# Antibody Fv swaps against Q9LSS7

The target is the protein with UniProt accession Q9LSS7: MGNTSDDDKILSYEDVVLRRSDLDILNGPIFLNDRVIEFYLSFLSTVHSSTTISLIPPSIAFWISNCPDTEYLKDFMKPLNLRDKDLLILPVNDNSNVEVAEGGLHWSLLVYYKEANTFVHHDSYMGVNRWSAKQLFKAVSPFVSNGDASYKECTDTPQQKNGYDCGVFLLATARVICEWFSSGGMKNRDELWFANVKETVPDLVNHLREEILALIKKLMSESVSK

The starting Fv, heavy chain (HC) and light chain (LC): VH: QVQLQESGPGLVKPSQTLSLTCSFSGFSLSTSGMGVGWIRQPSGKGLEWLAYIYWDDDKSYNPSLKSRLTISKDTSKNQVSLKITSVTAADTAVYFCARYPASTFDYWGQGTLVTVSS VL: DIQMTQSTSSLSASVGDRVTITCRASQGISNYLSWYQQKPGKAVKLLIYYASSLQSGVPSRFSGSGSGTDYTLTISSLQQEDFATYFCQQSYSTPYTFGQGTKLEIK

Backbone model:
């Protein structure tokens, strides 16, 4: 209950270290931080473990968008092997301060699907991140295509009802798209994931904070009882 | 083209129920993420948010008026209704409805004046 | 409740002037702030959402800026049709509250 509990590490999961204050973020009507977002993207990566899916951490996506040196970007991108990926999940943040990696206020999602050679941007708040998403698209597109990938703003993306759930919409949308891909993707439907996102995300966002909390607690229990 | 139109009684006596209807075109409440809200403006005063309703029937009310407000929708008629019970002179205002995607009122009606007078 | 304050209730300016209107929130609202224009006998018009995003169909002479608790609407070169009352509104949390308005008048 004291201040020292807010600093406590509660879980190491993959490369993410969660602290007690991250649980408070999930309980409250407040923004999800980079750590919670990265944690759940890492979890989705283990659940949908496939060499053809890549869920990009928020800090990496931000850095790619803001790298000033094209030669350095090429060297950075080479080991990521993005050309071999069939699905890329890229978090988008509206952070304009390159000195603060976690300083942004609005989260959205950019997705690349190789079979359609298309980037799709999902923004739960009226397309606010359209410029940031286009910057990320321009930075990533040469490394997944011959520069000929299409860009699409999905206008049917479910819209947030408050000023703090954009991160929850990001994670819910990413989850639905990963599930869509793992179930066969375009082979089973003429439409990409758009109907699944429209039908599922609004209800999922009502419960996702609780699901993530339960997941963290389960993982904490498993790490202790080994 | 997005359009909204308010209709109401014009004059209401104290203690009665004020009923307002918003009729709209150019969008539908069957669209995920879409909503309609109500805002009022007493003469010479600022704007006060009253309520909203979303496509999935999620509703919210201004807490200072919550016990007197009821919002409802008829998706097939492209209408949203607001009722305010037990009105007083303090409820005299111009009443607006507005389209309400993602916490922003992007298209508004012209407003309808309601006067509460005995 | 989050209180929105527009410290100036009335502002006089001439066509061609650069005009700024300010709005302060009682707590941080993370850029969930909108600006509206109201003219007598006309529907209220959304100008800016998310502090700085220009609504479709709004002239580029309108711009928004700010963060945290302090926000600004700027009209870079005032036109005759811009004389109106301007309101800010926070959309961070309910109840969604408006500033009291700033009336922009001909000097």
């Amino acid at each position: 209950m004291g201040n020292t509990s807010d600093d406590d590490k509660i879980l190491s999961y993959e490369d993410v270290v969660l602290r007690r204050s991250d649980l408070d973020i999930l309980n409250g009507p407040i923004f999800l931080n980079d750590r919670v977002i990265e944690f759940y993207l890492s979890f989705l990566s283990t659940v949908h473990s496939s060499t053809t899916i890549s869920l990009i951490p928020p800090s990496i996506a931000f850095w790619i968008s803001n790298c000033p040196d094209t030669e350095y970007l090429k060297d950075f991108m080479k080991p990521l092997n993005l050309r071999d990926k069939d699905l890329l999940i890229l978090p988008v943040n509206d952070n304009s301060n390159v000195e603060v990696a976690e300083g942004g206020l609005h989260w959205s999602l950019l997705v690349y699907y190789k079979e359609a050679n298309t980037f799709v941007h999902h923004d739960s708040y009226m397309g606010v991140n359209r410029w940031s998403a286009k910057q990320l698209f321009k930075a990533v597109s040469p490394f997944v295509s011959n520069g000929d990938a299409s860009y699409k703003e999905c206008t049917d993306t479910p819209q947030q009802k408050n000023g703090y759930d954009c991160g929850v919409f990001l994670l819910a949308t990413a989850r639905v798209i990963c599930e869509w891909f793992s179930s066969g993707g375009m082979k089973n439907r003429d439409e990409l994931w758009f109907a699944n996102v429209k039908e599922t995300v609004p209800d999922l966002v009502n419960h996702l904070r609780e699901e993530i909390l339960a997941l963290i607690k389960k993982l904490m229990s498993e790490s202790v009882s080994k | 083209q997005v359009q909204l139109q308010e209709s109401g009684p014009g004059l209401v006596k104290p203690s009665q129920t004020l009923s307002l209807t918003c009729s709209f075109s150019g969008f539908s409440l069957s669209t995920s993420g879409m909503g309609v809200g109500w805002i009022r403006q007493p003469s010479g005063k600022g704007l006060e948010w009253l309520a909203y309703i979303y496509w999935d029937d999620d509703k919210s009310y201004n807490p200072s008026l919550k016990s007197r407000l009821t919002i409802s929708k008829d998706t097939s008629k492209n209408q949203v209704s607001l009722k305010i019970t037990s009105v007083t002179a303090a409820d005299t205002a111009v009443y607006f409805c507005a389209r309400y995607p993602a916490s922003t009122f992007d298209y508004w009606g012209q407003g309808t004046l309601v006067t509460v007078s005995s | 409740d989050i209180q929105m304050t527009q410290s100036t209730s009335s502002l006089s300016a001439s066509v061609g002037d650069r005009v700024t209107i300010t709005c302060r929130a009682s707590q941080g609202i993370s850029n969930y702030l909108s600006w509206y224009q109201q003219k007598p006998g006309k529907a209220v018009k959304l100008l800016i959402y998310y502090a700085s995003s220009l609504q479709s169909g709004v002239p580029s002479r309108f711009s928004g800026s700010g963060s945290g608790t302090d926000y600004t609407l700027t009209i870079s070169s005032l036109q005759q049709e811009d004389f109106a009352t301007y309101f800010c509104q926070q959309s961070y949390s309910t109840p969604y509250t408006f500033g009291q308005g700033t009336k922009l008048e001909i000097k």

The site considered here is mostly loop. It includes target Glu102 and Leu105, a largely hydrophobic group of Tyr125, Met126 and Val128, a polar stretch from Asp156 to Tyr164, and Lys198 on a helix. Numbering is sequential along each chain and follows no antibody scheme. All structures and outcomes here are computed predictions, not measurements, and real binding may differ.

Each step applies swaps to the working design, the best so far. At first this is the starting Fv, which has no reliable predicted placement on the target.

## Step 1: HC Met34Val, HC Asp56Tyr, LC Gly28Arg

This variant is predicted to be as poor a binder as the working design. CDR-H1 gets a shorter hydrophobic side chain, CDR-H2 trades an acid for a ring, and CDR-L1 gains a positive charge. Neither version docks convincingly, so there are no contacts to compare, and the swaps are dropped.

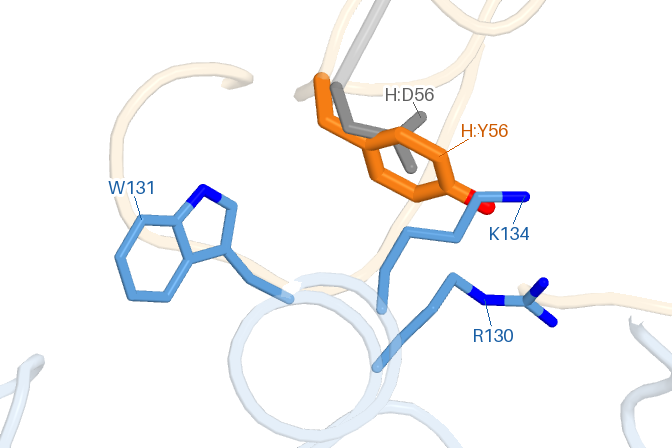
HC Asp56Tyr with target Arg130, Trp131 and Lys134, the old binder overlaid on the new pose, with the old side chain gray, the new one orange and target residues blue. Throughout, dashed lines are the polar contacts of just the one model drawn; a bond that most other predictions lack is treated as absent in the text.

## Step 2: HC Thr104Met, LC Tyr50Val

Predicted affinity after these swaps stands level with that of the working design, and just as poor. Each removes a hydroxyl, in CDR-H3 and CDR-L2 respectively, and leaves a nonpolar side chain. Placement remains uncertain, and neither is kept.

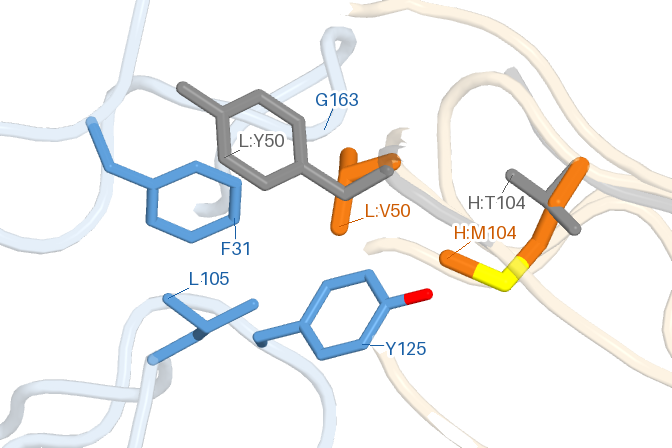
LC Tyr50Val and HC Thr104Met with target Phe31, Leu105, Tyr125 and Gly163, the old binder overlaid on the new pose.

## Step 3: HC Met34Val, HC Gly35Ser

What this pair produces in the model is the same poor binding. Changing two adjacent CDR-H1 residues still yields no trustworthy interface, so the starting Fv stays.

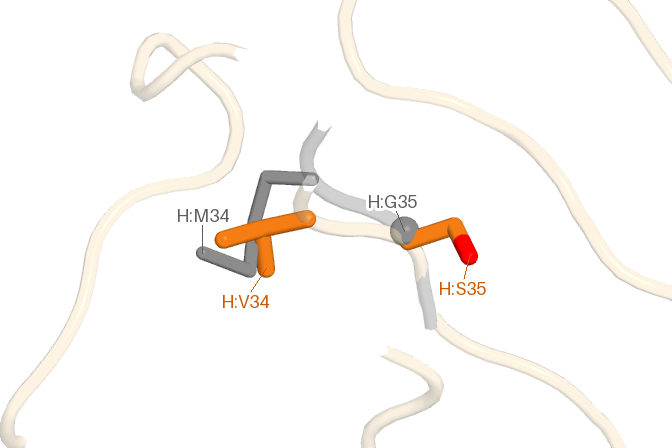
HC Met34Val and Gly35Ser, with no target residue near enough to draw.

## Step 4: HC Met34Val, HC Ser60Tyr, LC Gly28Arg

Flagging this trio as probably indistinguishable from the working design in predicted binding. The added tyrosine lies further along CDR-H2 than in step 1, but the Fv again finds no definite position. Nothing carries forward.

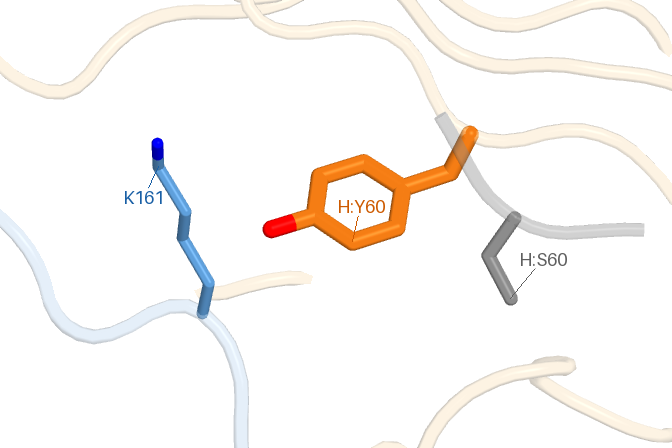
HC Ser60Tyr with target Lys161.

## Step 5: HC Met34Val, HC Ser103Asn, LC Gly28Arg, LC Ser30Thr

With these four swaps in place, the binder is predicted to outbind the working design by a wide margin. A credible pose appears. In CDR-H3, HC Asn103 rests against target Tyr125, Lys161 and Asn162 and hydrogen-bonds to the Asn162 backbone. In CDR-L1, LC Arg28 grazes target Glu102, while LC Thr30 brushes target Gly103, Gly104, Leu105 and Gly163. HC Val34 makes no consistent contact.

HC Val34 and LC Arg28 do not rescue steps 1 and 4, which suggests that one or both of the other swaps matter, though none is isolated. All four enter the working design.

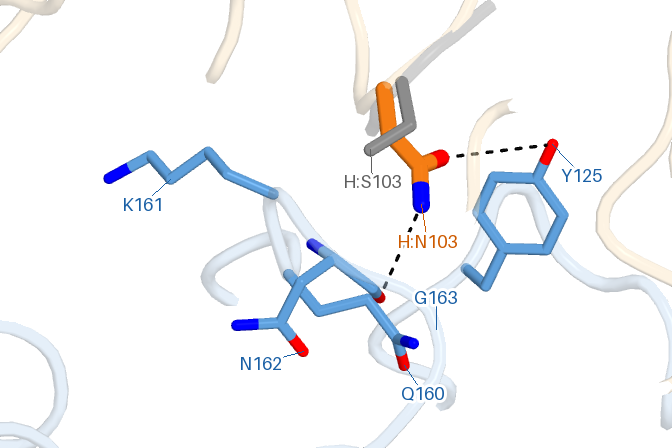
HC Ser103Asn with target Tyr125 and Gln160 through Gly163.

## Step 6: HC Gly33Ser, HC Asn103Ser, LC Asn31Thr, LC Ser93Asn

The predicted binding outcome for this set, against the working design, is a large gain. HC Gly33 only skims target Gln159, whereas Ser33 sits against target Asp156 and hydrogen-bonds to it, a natural pairing for a hydroxyl and an acid. HC 103, back to serine, gives up the bond to target Asn162 for one to Tyr125 and stays against Lys161.

LC Asn93 adds a light touch on target Asn162 to the one on Tyr164. LC Thr31 loses its predecessor's contact with target Gly103, and the backbone bond from HC Thr31 to target Lys198 also goes. The new serine bonds may outweigh these losses, but the credit cannot be divided. All four swaps are kept.

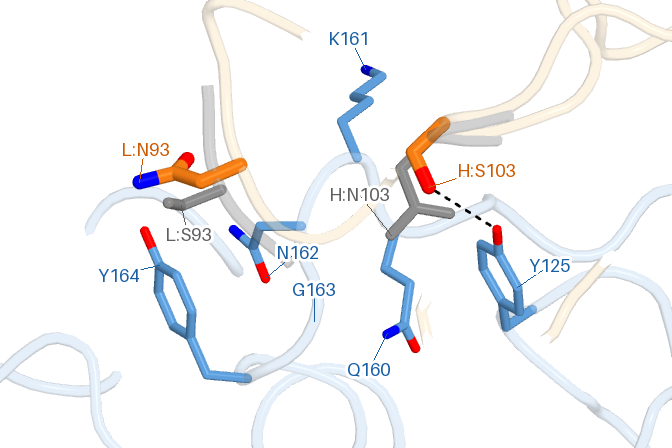
HC Asn103Ser and LC Ser93Asn with target Tyr125 and Gln160 through Tyr164.

## Step 7: LC Ser34Ala, LC Ala51Thr, LC Asn93Ser

This variant is expected to be about as good a binder as the working design. LC 34 and 51 have no stable target contact before or after, and LC Ser93 loses only a glancing one with target Asn162. Elsewhere, gains such as a backbone bond from HC Ala102 to target Tyr125 may offset lost packing on target Asp156 and Lys161. The working design stands.

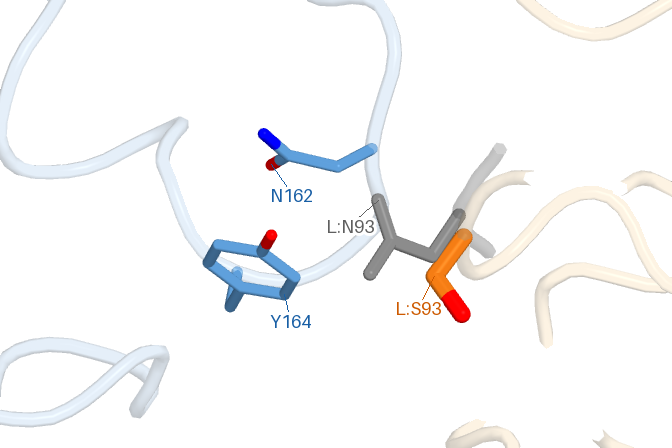
LC Asn93Ser with target Asn162 and Tyr164.

## Step 8: LC Asn93Ser, LC Thr94Glu

Computed affinity after these CDR-L3 swaps stands roughly level with that of the working design. LC Ser93 still brushes target Tyr164. Unlike the threonine, LC Glu94 reaches target Lys161, but only just, and the opposite charges form no salt bridge. HC Ser33 trades packing on target Asp156 for a hydrogen bond to Lys198. The swaps are set aside.

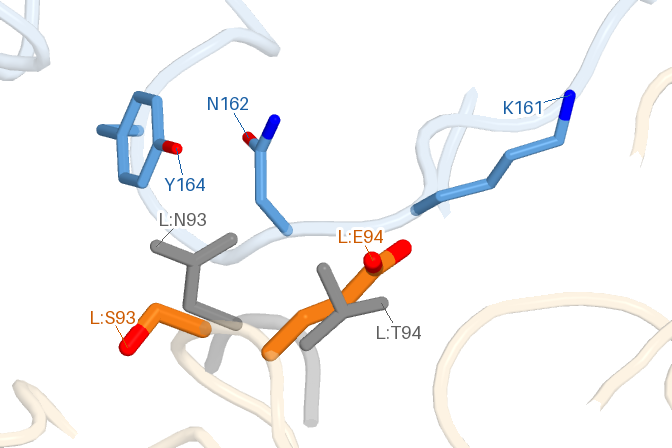
LC Asn93Ser and Thr94Glu with target Lys161, Asn162 and Tyr164.

## Step 9: HC Ala102Leu

What HC Ala102Leu produces is much weaker predicted binding. The alanine, in CDR-H3, nestles against target Tyr125 and Met126; with leucine, the Fv can no longer be placed reliably. This single swap accounts for the loss. Those neighbours should suit a hydrophobic group, so the likely problem is size: room for a methyl but not a branched chain. Alanine stays.

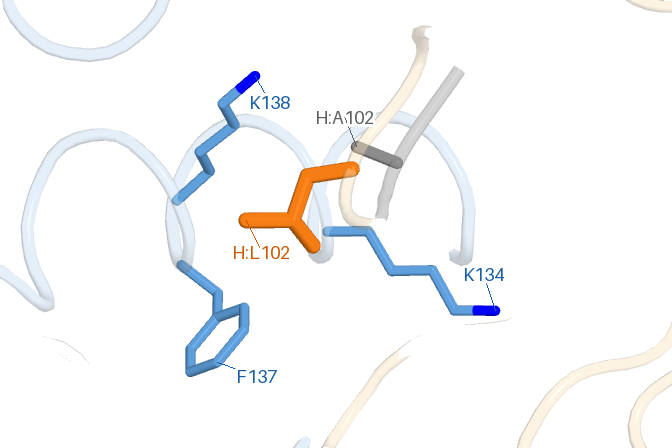
HC Ala102Leu with target Lys134, Phe137 and Lys138, the old binder overlaid on the new pose.

## Step 10: LC Thr31Asn, LC Ser34Ala, LC Ala51Thr

Flagging these three as probably on a par with the working design in modelled affinity. LC Asn31 lies against target Leu105, where threonine has no lasting contact, and LC 34 and 51 remain uninvolved. HC Ala102 picks up target Gln159 while HC Thr104 lets go of target Met126. The changes seem to amount to little, and none is adopted.

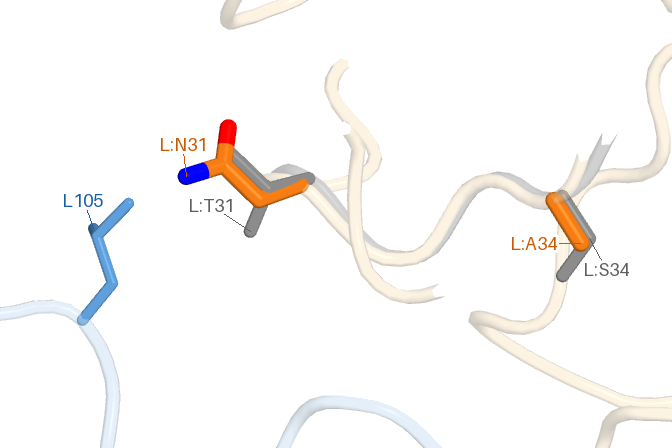
LC Thr31Asn and Ser34Ala with target Leu105.

## Step 11: LC Thr31His, LC Ser34Ala

With this pair in place, the binder is predicted to slightly outbind the working design. LC His31 meets both target Glu102 and Leu105, neither of which the threonine engages. Its ring may span this patch better than the asparagine of step 10, which rests only on Leu105. LC Ala34 has no steady contact, though an indirect contribution remains possible.

CDR-H3 contacts shift too. HC Thr104 and the HC Ala102 backbone gain hydrogen bonds to target Tyr125, HC Ala102 meets target Gln159, and HC Thr104 leaves target Met126. Both swaps carry forward.

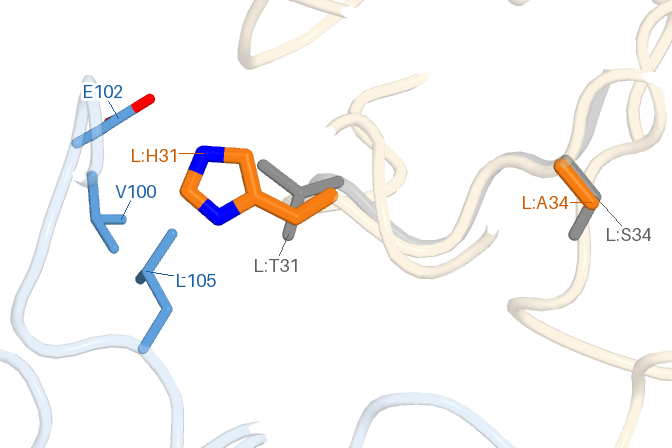
LC Thr31His and Ser34Ala with target Val100, Glu102 and Leu105.

## Step 12: HC Thr31Ala, HC Tyr52Leu

The computed binding outcome for this pair, against the working design, is a large loss. Beforehand, HC Thr31 lightly touches target Asp156 and Lys198, and HC Tyr52 lies against target Lys161. Afterwards no dependable pose remains. A flat ring can support lysine's long side chain in a way leucine may not, but the threonine swap could also be responsible. Both are discarded.

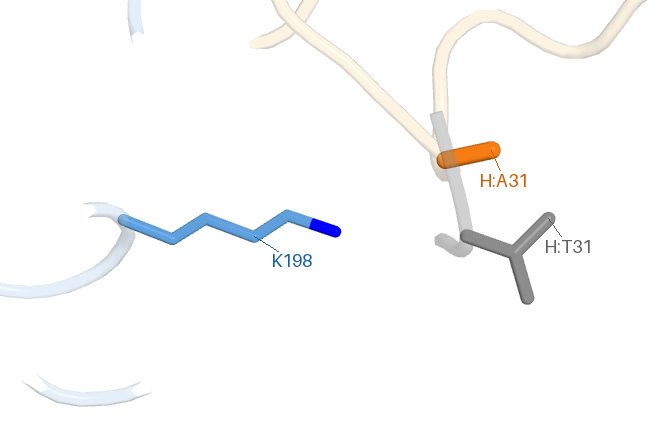
HC Thr31Ala with target Lys198.

## Step 13: HC Asp57Lys, LC Asn93Ser, LC Thr94Glu

This variant is predicted to bind about as well as the working design. HC 57 makes no sustained contact with either charge, which may be why the reversal is tolerated. LC Ser93 loses the hydrogen bond and packing that Asn93 now has with target Tyr164, while LC Glu94 again only grazes target Lys161. The contacts do not explain why that loss costs so little. The working design is unchanged.

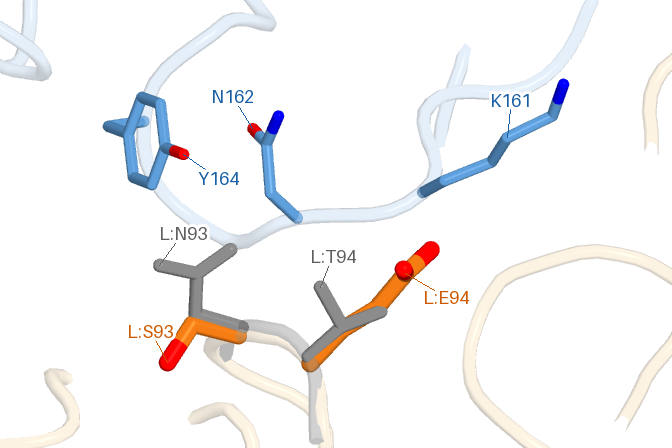
LC Asn93Ser and Thr94Glu with target Lys161, Asn162 and Tyr164.

## Step 14: HC Tyr54Arg

Expected affinity after HC Tyr54Arg stands about level with that of the working design. The tyrosine leans on target Lys161. Arginine instead hydrogen-bonds to the target Gln159 backbone and brings a like charge close to Lys161, effects that may cancel. HC Tyr100 also loses its contact with that lysine, and LC contacts reshuffle around target Glu102 to Leu105. Tyrosine is retained.

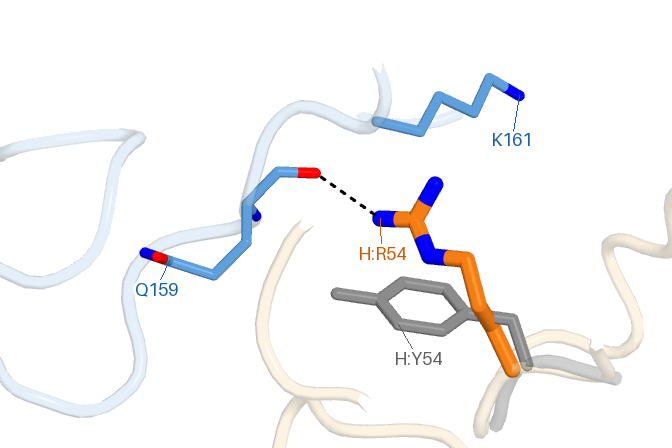
HC Tyr54Arg with target Gln159 and Lys161.

## The resulting design

The best design overall comes from step 11: VH: QVQLQESGPGLVKPSQTLSLTCSFSGFSLSTSSVGVGWIRQPSGKGLEWLAYIYWDDDKSYNPSLKSRLTISKDTSKNQVSLKITSVTAADTAVYFCARYPASTFDYWGQGTLVTVSS VL: DIQMTQSTSSLSASVGDRVTITCRASQRITHYLAWYQQKPGKAVKLLIYYASSLQSGVPSRFSGSGSGTDYTLTISSLQQEDFATYFCQQSYNTPYTFGQGTKLEIK

It carries HC Gly33Ser and Met34Val, with LC Gly28Arg, Ser30Thr, Asn31His, Ser34Ala and Ser93Asn. It is predicted to bind far better than the start, through a confidently modelled interface.

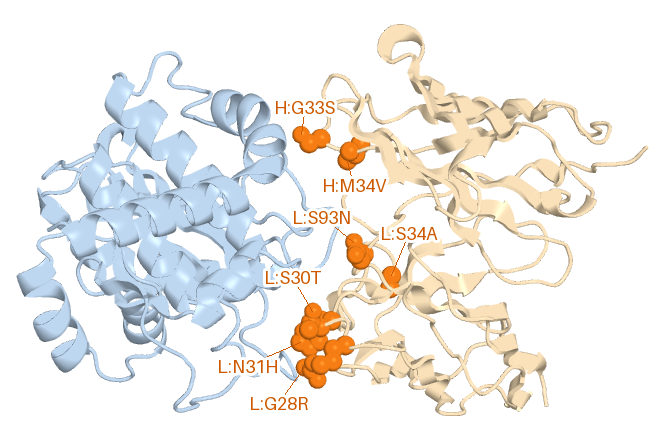
The whole final complex, with the target pale blue, the binder pale orange and side chains that differ from the start as orange spheres.

## What this target wants

The predictions favor small CDR-H3 residues against target Tyr125 and Met126: alanine at HC 102, with hydrogen-bonding serine and threonine at HC 103 and 104. LC Tyr32, Tyr49 and Tyr50 add aromatic packing around this patch. Target Lys161 is held by HC Tyr52, Tyr54 and Tyr100 and a salt bridge from HC Asp58, although HC 54 also accepts arginine.

At the edges, the favored design has a small hydrogen-bond donor at HC 33 for target Asp156, a positive charge at LC 28 for target Glu102, and histidine at LC 31 across target Glu102 and Leu105. These arrive in groups of swaps, so their individual worth is uncertain.

The predictions argue against leucine-sized bulk at HC 102 and against replacing HC Thr31 and Tyr52 together with alanine and leucine. The swaps tried at HC 57, LC 51 and LC 94, which reach the target weakly or not at all, show no predicted benefit.